# Mutating a nanobody against a Thiotrichaceae PIN domain

The target is a PIN domain-containing protein from Thiotrichaceae: MALTYLDTSALAKWYLNEPRANEFSTWIQEQDDTHISSLTVTEFRCLLARRRRTREFSMEIEQWVFATFEMDIHDGHLIVHPLNDLHASGAVHLINSLPTVALRSLDAMHLSIARDIGARVIVTADRVMVEAANLLGFQVVRFD

The starting nanobody, numbered sequentially along its chain, is: EVQLVESGGGLVQAGGSLRLSCVASGITSPLKFMAWYRQPPGNERDWVATIYDDSTAYADSVKGRFTVSRDNAKNTLYLQMNSLEPEDTATYYCWDYTRKIWGQGTLVTVSS

Co-folded model of the target and the binder:
Amino acid sequence: MALTYLDTSALAKWYLNEPRANEFSTWIQEQDDTHISSLTVTEFRCLLARRRRTREFSMEIEQWVFATFEMDIHDGHLIVHPLNDLHASGAVHLINSLPTVALRSLDAMHLSIARDIGARVIVTADRVMVEAANLLGFQVVRFD
Amino acid sequence: EVQLVESGGGLVQAGGSLRLSCVASGITSPLKFMAWYRQPPGNERDWVATIYDDSTAYADSVKGRFTVSRDNAKNTLYLQMNSLEPEDTATYYCWDYTRKIWGQGTLVTVSS
Repeated sequence: MALTYLDTSALAKWYLNEPRANEFSTWIQEQDDTHISSLTVTEFRCLLARRRRTREFSMEIEQWVFATFEMDIHDGHLIVHPLNDLHASGAVHLINSLPTVALRSLDAMHLSIARDIGARVIVTADRVMVEAANLLGFQVVRFD
Repeated sequence: EVQLVESGGGLVQAGGSLRLSCVASGITSPLKFMAWYRQPPGNERDWVATIYDDSTAYADSVKGRFTVSRDNAKNTLYLQMNSLEPEDTATYYCWDYTRKIWGQGTLVTVSS
């Protein structure tokens, strides 16, 4: 079974009111486990804070959603991989190798981490990430 | 298989009341973290109300008029809607944050 990496845009489909969330929920129920990084944890926390500031959530819901996410990690549904300086160096190389893609720094970090952990599948809802992952030879499951 | 099925929608005059139900089937643990969302015609889904254990939270537009509750003996989430206004017209969905599933929706139409 191929190792599957979720970026933050895909992860959001599981917890939040997002386009194609029902499709994502059906898809992820068929997976044994999925992989994220320490970067994903930080980005998801920021995403929840943004949704509170735009009044999609109350402060209480923000906390409850994050606690639920932490429990899913604790229960082994999401496997978190560490972030380190080699991922940042790898991200620089990825950006250099994809000059035609408007790849942002955090997108490149995700791809660098995914490559380091041996992921073969990238799951994303970000069109730029779809393009970059395809060019790098990943299989892409897209929810854009 | 876990499923959420909403019911109780319909046509009601402004100022009236409705009670929506969301029945969960195929669950092995109590309802804990549930929400109601609504989708007005031609618009995105908007948050309405949430229940987390014994705590509740409401969108500003429905505070004081709507009450979310649940009955774990019946695996059912409720939304009591009072003092309905035409702007409350929408398809109402329940959402389970723990199991990450949506219901199929029930239509509420509030006529002036």

All structures and binding outcomes here are computed predictions, not laboratory measurements.

1. The binder's T50, in CDR2, rests against the target's I61 and W64. With the starting design as the reference, does T50→Y help, hurt or make no difference? It hurts predicted binding badly. The mutant cannot be placed on the target with confidence. A likely reason is that tyrosine's ring needs far more room than the compact threonine occupies against this helix.

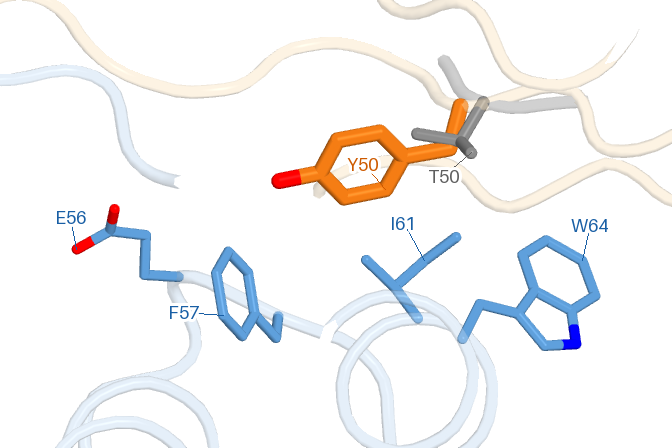
T50→Y near the target's F57, I61 and W64, with the old side chain gray, the new one orange and target residues blue. Here and below, any dashes link polar atoms that lie close in one sampled model; the text follows the consensus of the predictions, so the two can differ.

2. K100, in the binder's CDR3, lies against the target's W14 and Y15, makes a backbone hydrogen bond with S25 and forms a salt bridge with D72. Briefly, what does K100→R do to binding? It is predicted to impair it severely. No reliable binding geometry emerges. Arginine keeps the positive charge, so charge alone seems insufficient: its broad, flat tip may not fit where lysine's small amino group does.

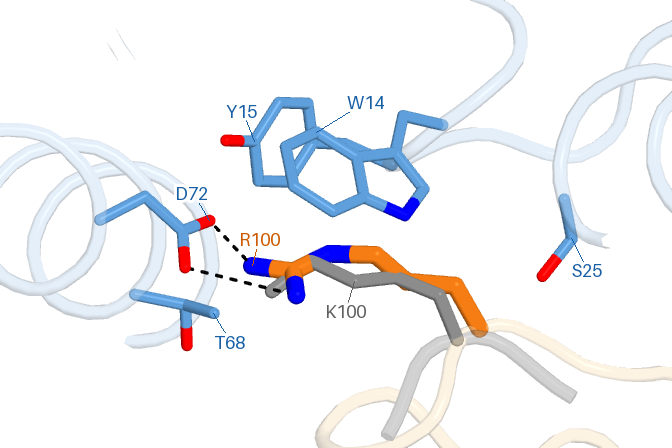
K100→R with the target's W14, Y15, S25 and D72.

3. The binder's S55, in CDR2, touches the target's W64. Is binding preserved with S55→K? It is predicted to be preserved and improved, and this mutant becomes the reference. Lysine also touches W64, so the contacts do not explain the gain. Its longer chain may cover more of the ring, and its positive charge may suit a helix that carries the acidic E60 one turn away.

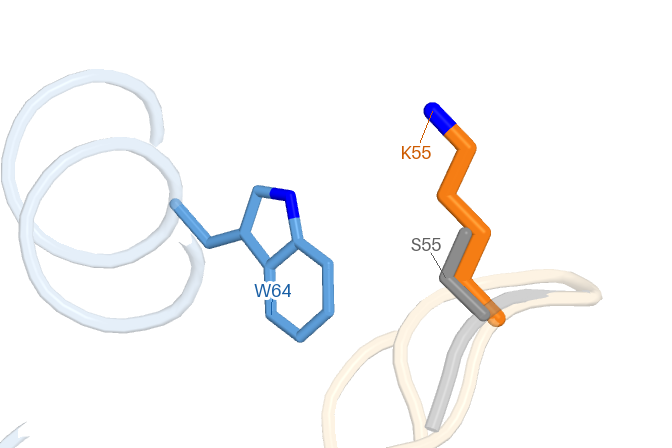
S55→K beside the target's W64.

4. F33, in the binder's CDR1, sits against the target's W64 and V65. How does F33→L look for binding? Poor: modelled binding deteriorates, and the reference stays. Leucine touches the target's I61 instead of W64 and V65. It is still hydrophobic, but probably lacks the reach and flat face that let phenylalanine span those neighbors.

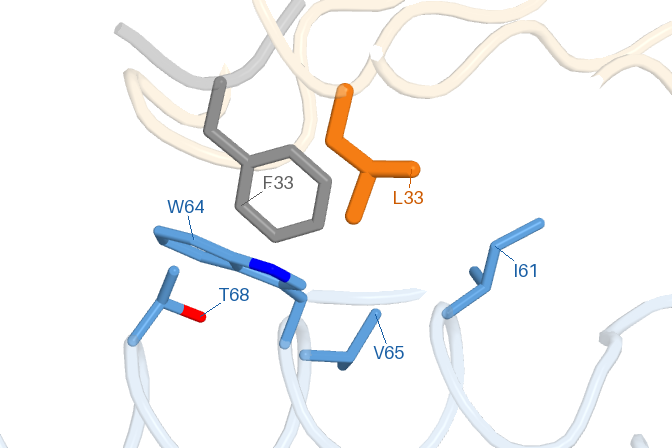
F33→L among the target's I61, W64, V65 and T68.

5. The binder's Y97, in CDR3, contacts the target's V65. Would Y97→I bind any differently from the reference? Yes, much more weakly, according to the prediction. The mutant's position on the target becomes uncertain. Isoleucine might seem a natural partner for valine, but its short, branched side chain probably cannot fill the space of a tyrosine ring.

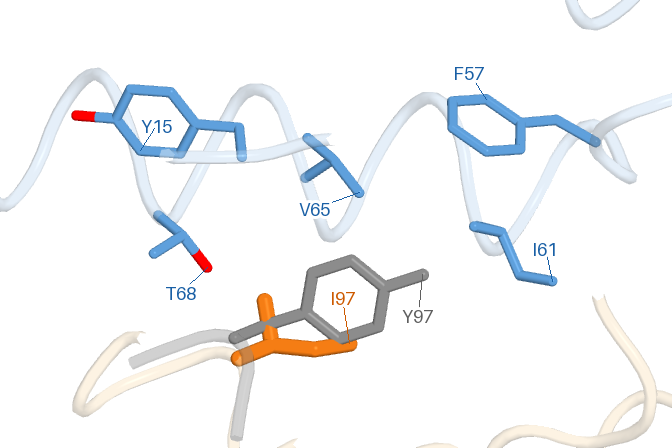
Y97→I with the target's Y15, F57, I61 and V65.

6. W95, in the binder's CDR3, leans on the target's Y15. Is the W95→F mutant a better binder than the reference? Yes, it is predicted to be better, and it takes over as the reference, with K55 retained. Phenylalanine keeps the contact with Y15. With no change of partner to explain the gain, one possibility is that the smaller ring preserves aromatic packing while fitting more comfortably.

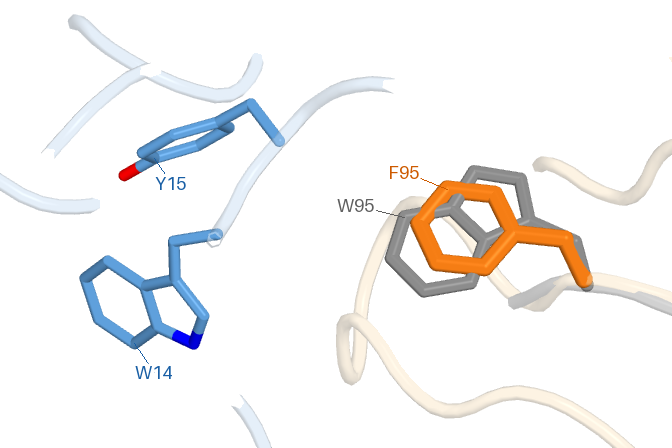
W95→F beside the target's W14 and Y15.

7. The binder's F33 contacts the target's W64 and V65. Is F33→S helpful, harmful or neutral? It is very harmful to computed binding. No dependable arrangement of the complex is found. Serine is small and polar, so it presumably leaves this hydrophobic patch uncovered, whereas leucine at least offered a nonpolar surface.

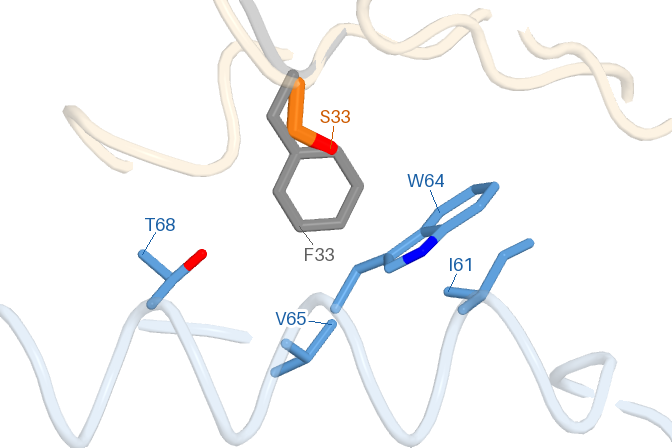
F33→S, laid onto the earlier design's pose, with the target's I61, W64, V65 and T68.

8. Y52, in the binder's CDR2, lies against the target's W64. In short, how does Y52→W affect binding? It impairs it in the prediction. Tryptophan touches the target's E60, I61 and W64 and hydrogen bonds to E60, but its neighbors change partners too. The binder's K32 and D53 now meet W64, and F33 meets I61, while W47 loses I61, and T50 and K55 lose W64. The larger ring appears to shift the binder on the helix, at a cost that the new contacts do not repay.

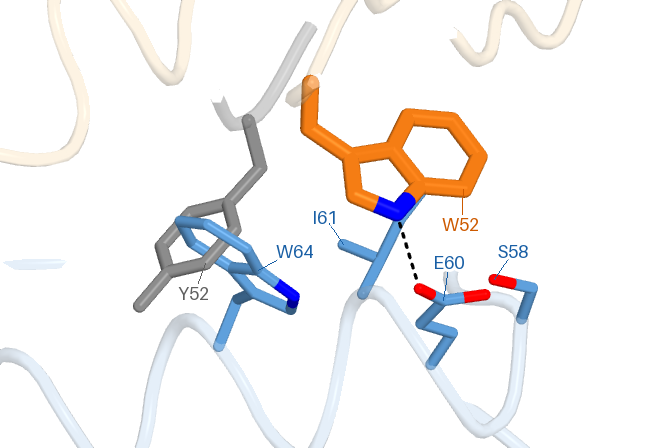
Y52→W with the target's S58, E60, I61 and W64.

9. The binder's Y97 rests on the target's V65. Does binding hold up with Y97→F, which removes only the hydroxyl? No, predicted binding is reduced. Phenylalanine still reaches V65, and tyrosine shows no hydrogen bond to the target, so the contacts leave the loss unexplained. Comparison with isoleucine suggests that the ring does much of the work, with the hydroxyl adding something to the fit or to the shape of the loop.

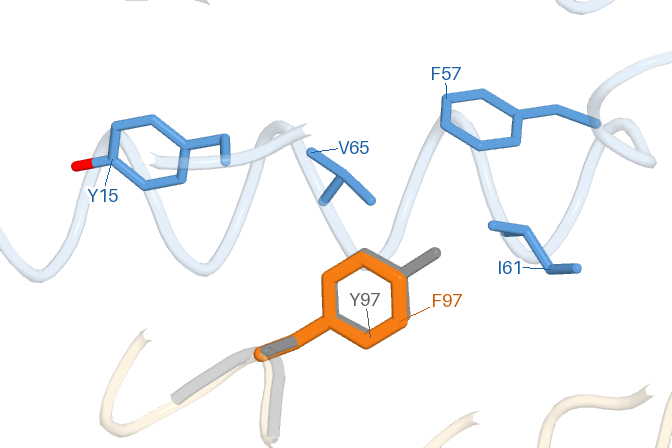
Y97→F near the target's Y15, F57, I61 and V65.

10. F33 of the binder spans the target's W64 and V65. What is the outlook for F33→I? Very poor, with modelled binding falling sharply. The mutant has no trustworthy placement on the target. Isoleucine is the same size as leucine yet fares worse, perhaps because branching next to the backbone makes it an even poorer stand-in for a flat ring.

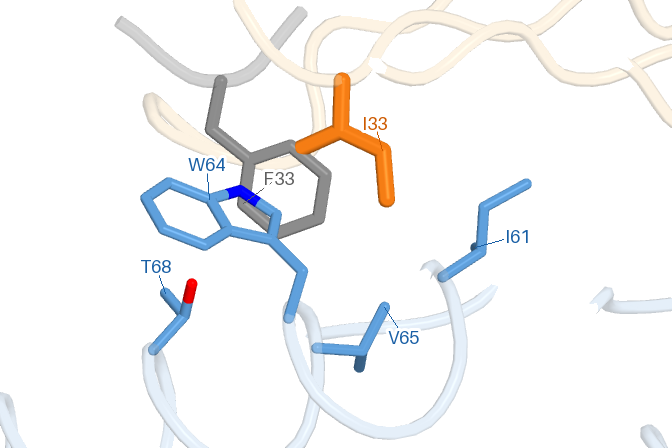
F33→I with the target's I61, W64, V65 and T68.

11. The binder's F95 sits against the target's Y15. Would F95→Q change how strongly the binder holds the target? Yes, it is expected to hold far more weakly. Glutamine only grazes Y15, and the binder's framework residue R45 loses a hydrogen bond to the target's N17. A flexible, polar side chain seems unable to replace the ring, and the disturbance appears to spread to the adjoining target loop.

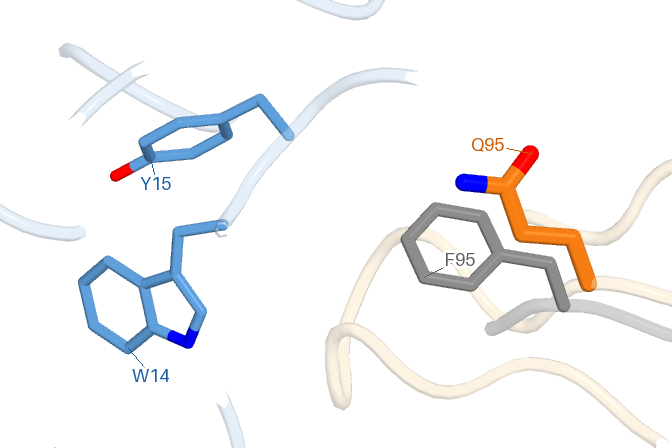
F95→Q beside the target's W14 and Y15.

12. The binder's Y52 meets the target's W64. Does Y52→S make a better binder than the reference? No, it is predicted to make a far poorer one. Serine still touches W64, but an unchanged partner need not mean an equivalent interaction. Such a short side chain probably covers much less of the tryptophan than tyrosine does.

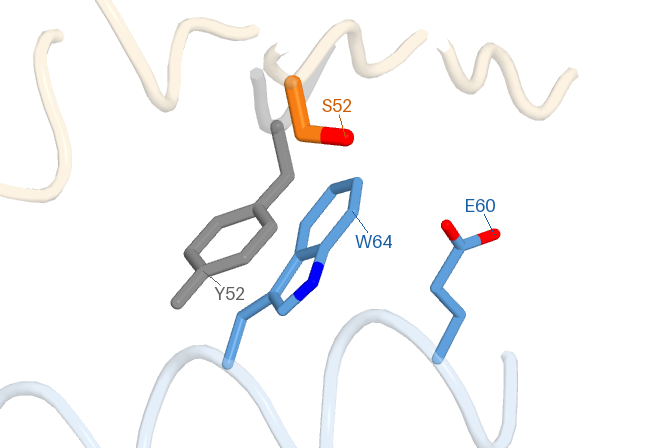
Y52→S near the target's E60 and W64.

13. Again the binder's Y52 starts out against the target's W64. Does Y52→K help, hurt or leave things as they are? It hurts predicted binding, though less than serine does. Lysine stays in contact with W64. Its long hydrocarbon stem may supply some of the coverage that serine lacks, without matching a rigid ring. The substitution favored at binder position 55 thus does not transfer to position 52, although both face the same target residue.

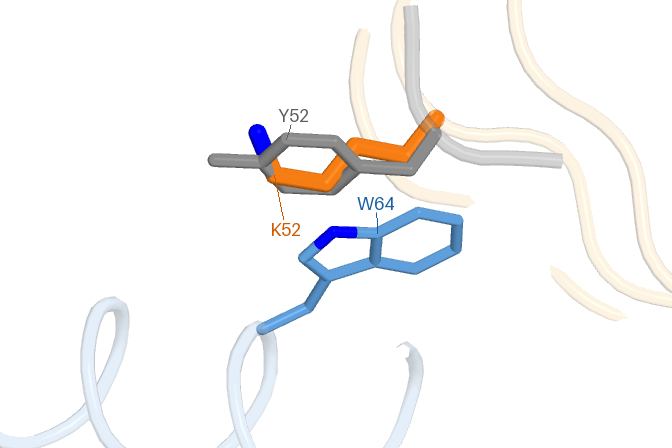
Y52→K beside the target's W64.

14. F95 of the binder contacts the target's Y15. Briefly, what is the effect of F95→S? Computed binding is greatly impaired. The complex no longer has a well-supported geometry. Serine probably leaves a gap beside Y15, and together with the glutamine result this points to a preference for an aromatic side chain here.

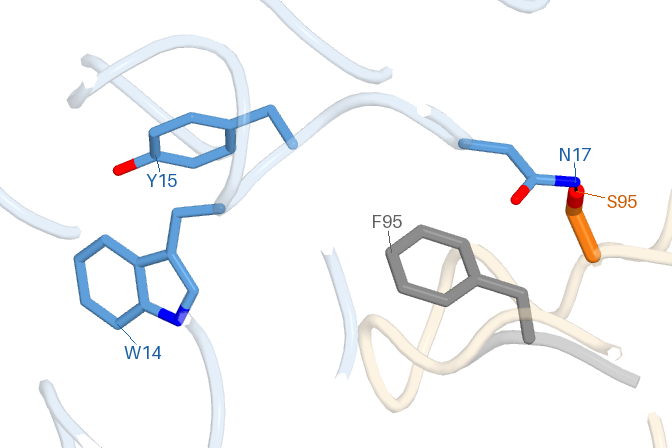
F95→S with the target's W14, Y15 and N17.

15. In the reference, the binder's A57, in CDR2, only brushes the target's S58 and I61. Is binding maintained with A57→V? It is maintained and improved in the prediction, so V57 joins K55 and F95 in the new reference. Valine settles against the target's I61 and W64. Its extra methyl groups likely fill space that alanine leaves open, extending the hydrophobic contact along the helix.

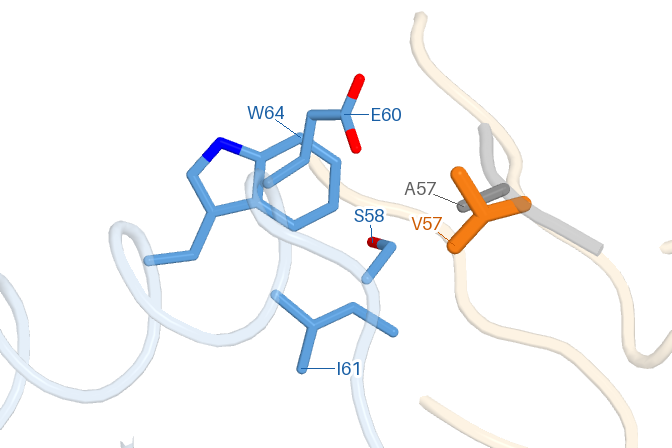
A57→V among the target's S58, E60, I61 and W64.

16. The binder's K100 touches the target's W14 and Y15, with a backbone hydrogen bond to S25 and a salt bridge to D72. How does K100→I look? Very poor, as predicted binding drops steeply. Where the mutant would sit is unclear. Isoleucine offers a nonpolar surface for the aromatic residues but cannot pair with D72. Since arginine also fares badly, the site seems to need both lysine's charge and its slender shape.

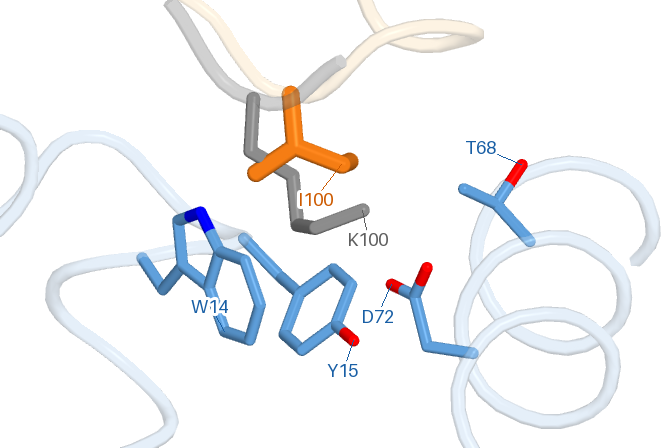
K100→I with the target's W14, Y15, T68 and D72.

17. The binder's Y97 still contacts the target's V65. Now that the reference also carries F95 and V57, would Y97→I bind any differently from it? Yes, far more weakly in the model. As before, the mutant cannot be positioned reliably. The gains elsewhere apparently do not make up for removing this ring.

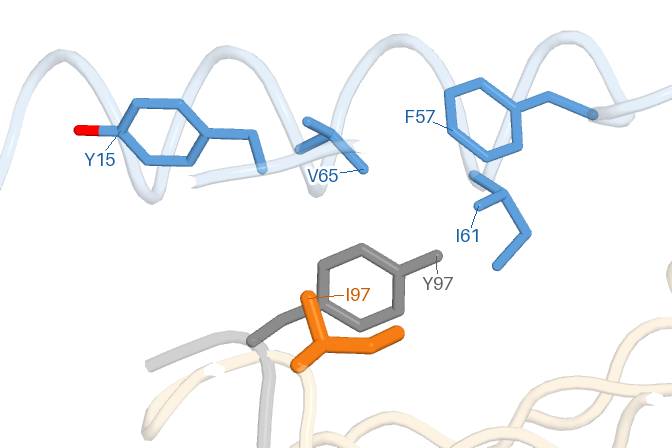
Y97→I shown with the target's Y15, F57, I61 and V65.

18. The binder's K55 lies against the target's W64. Is the K55→E mutant a better binder than the reference? No, it is predicted to be poorer, and lysine stays. Glutamate also touches W64, so the contacts do not distinguish them. Lysine's advantage over both serine and glutamate fits a preference for a long, positive side chain near the tryptophan ring and the target's E60, although no salt bridge to E60 appears.

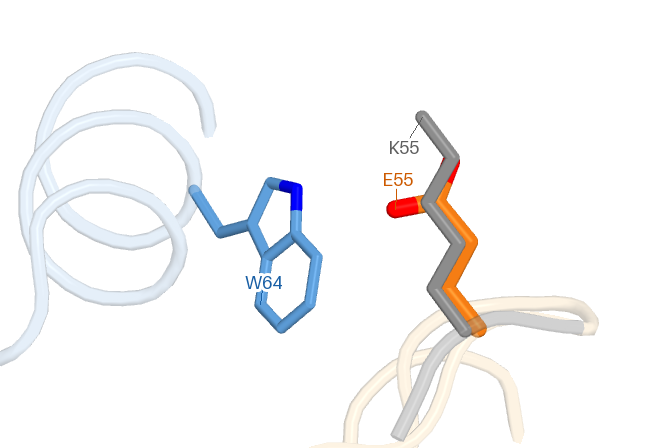
K55→E next to the target's W64.

The best design is S55→K + A57→V + W95→F. It has a confidently modelled interface and is predicted to bind far better than the starting nanobody. Its sequence is: EVQLVESGGGLVQAGGSLRLSCVASGITSPLKFMAWYRQPPGNERDWVATIYDDKTVYADSVKGRFTVSRDNAKNTLYLQMNSLEPEDTATYYCFDYTRKIWGQGTLVTVSS

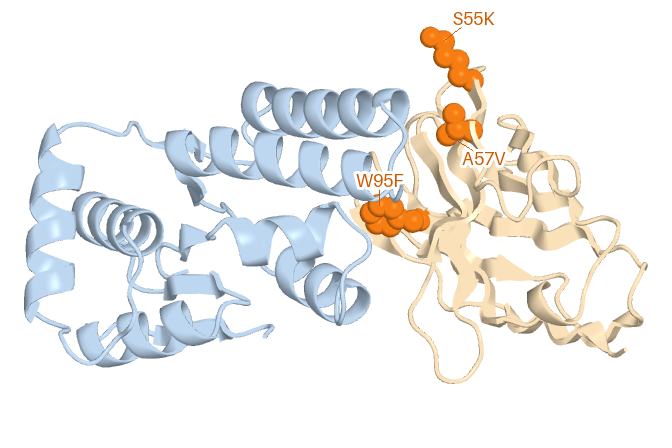
The whole final complex, with the target pale blue, the binder pale orange and the side chains that differ from the start as orange spheres.

On the target's helical patch of I61, W64 and V65, the predictions favor close, largely hydrophobic packing. The binder does best with phenylalanine at 33, tyrosine at 52 and 97, compact threonine at 50, valine at 57 and lysine at 55. Around the target's W14 and Y15, they favor an aromatic ring at binder position 95, preferably phenylalanine, and lysine at 100, which also reaches the target's D72.

Other contacts are present but untested by mutation. The binder's Y37, R45 and W102 gather around the target's N17, with R45 hydrogen bonding to N17 and N22. The binder's W47 meets the target's I61, its I101 meets Q29, and its D60 forms a salt bridge with the target's R55.

The predictions argue against replacing the binder's rings at 33, 52, 95 and 97 with nonaromatic side chains, adding a bulky ring at 50, enlarging the ring at 52, or putting glutamate at 55. Even the conservative K100→R and Y97→F are disfavored. What they favor is keeping the aromatic contacts and the lysine salt bridge while making modest adjustments to the fit.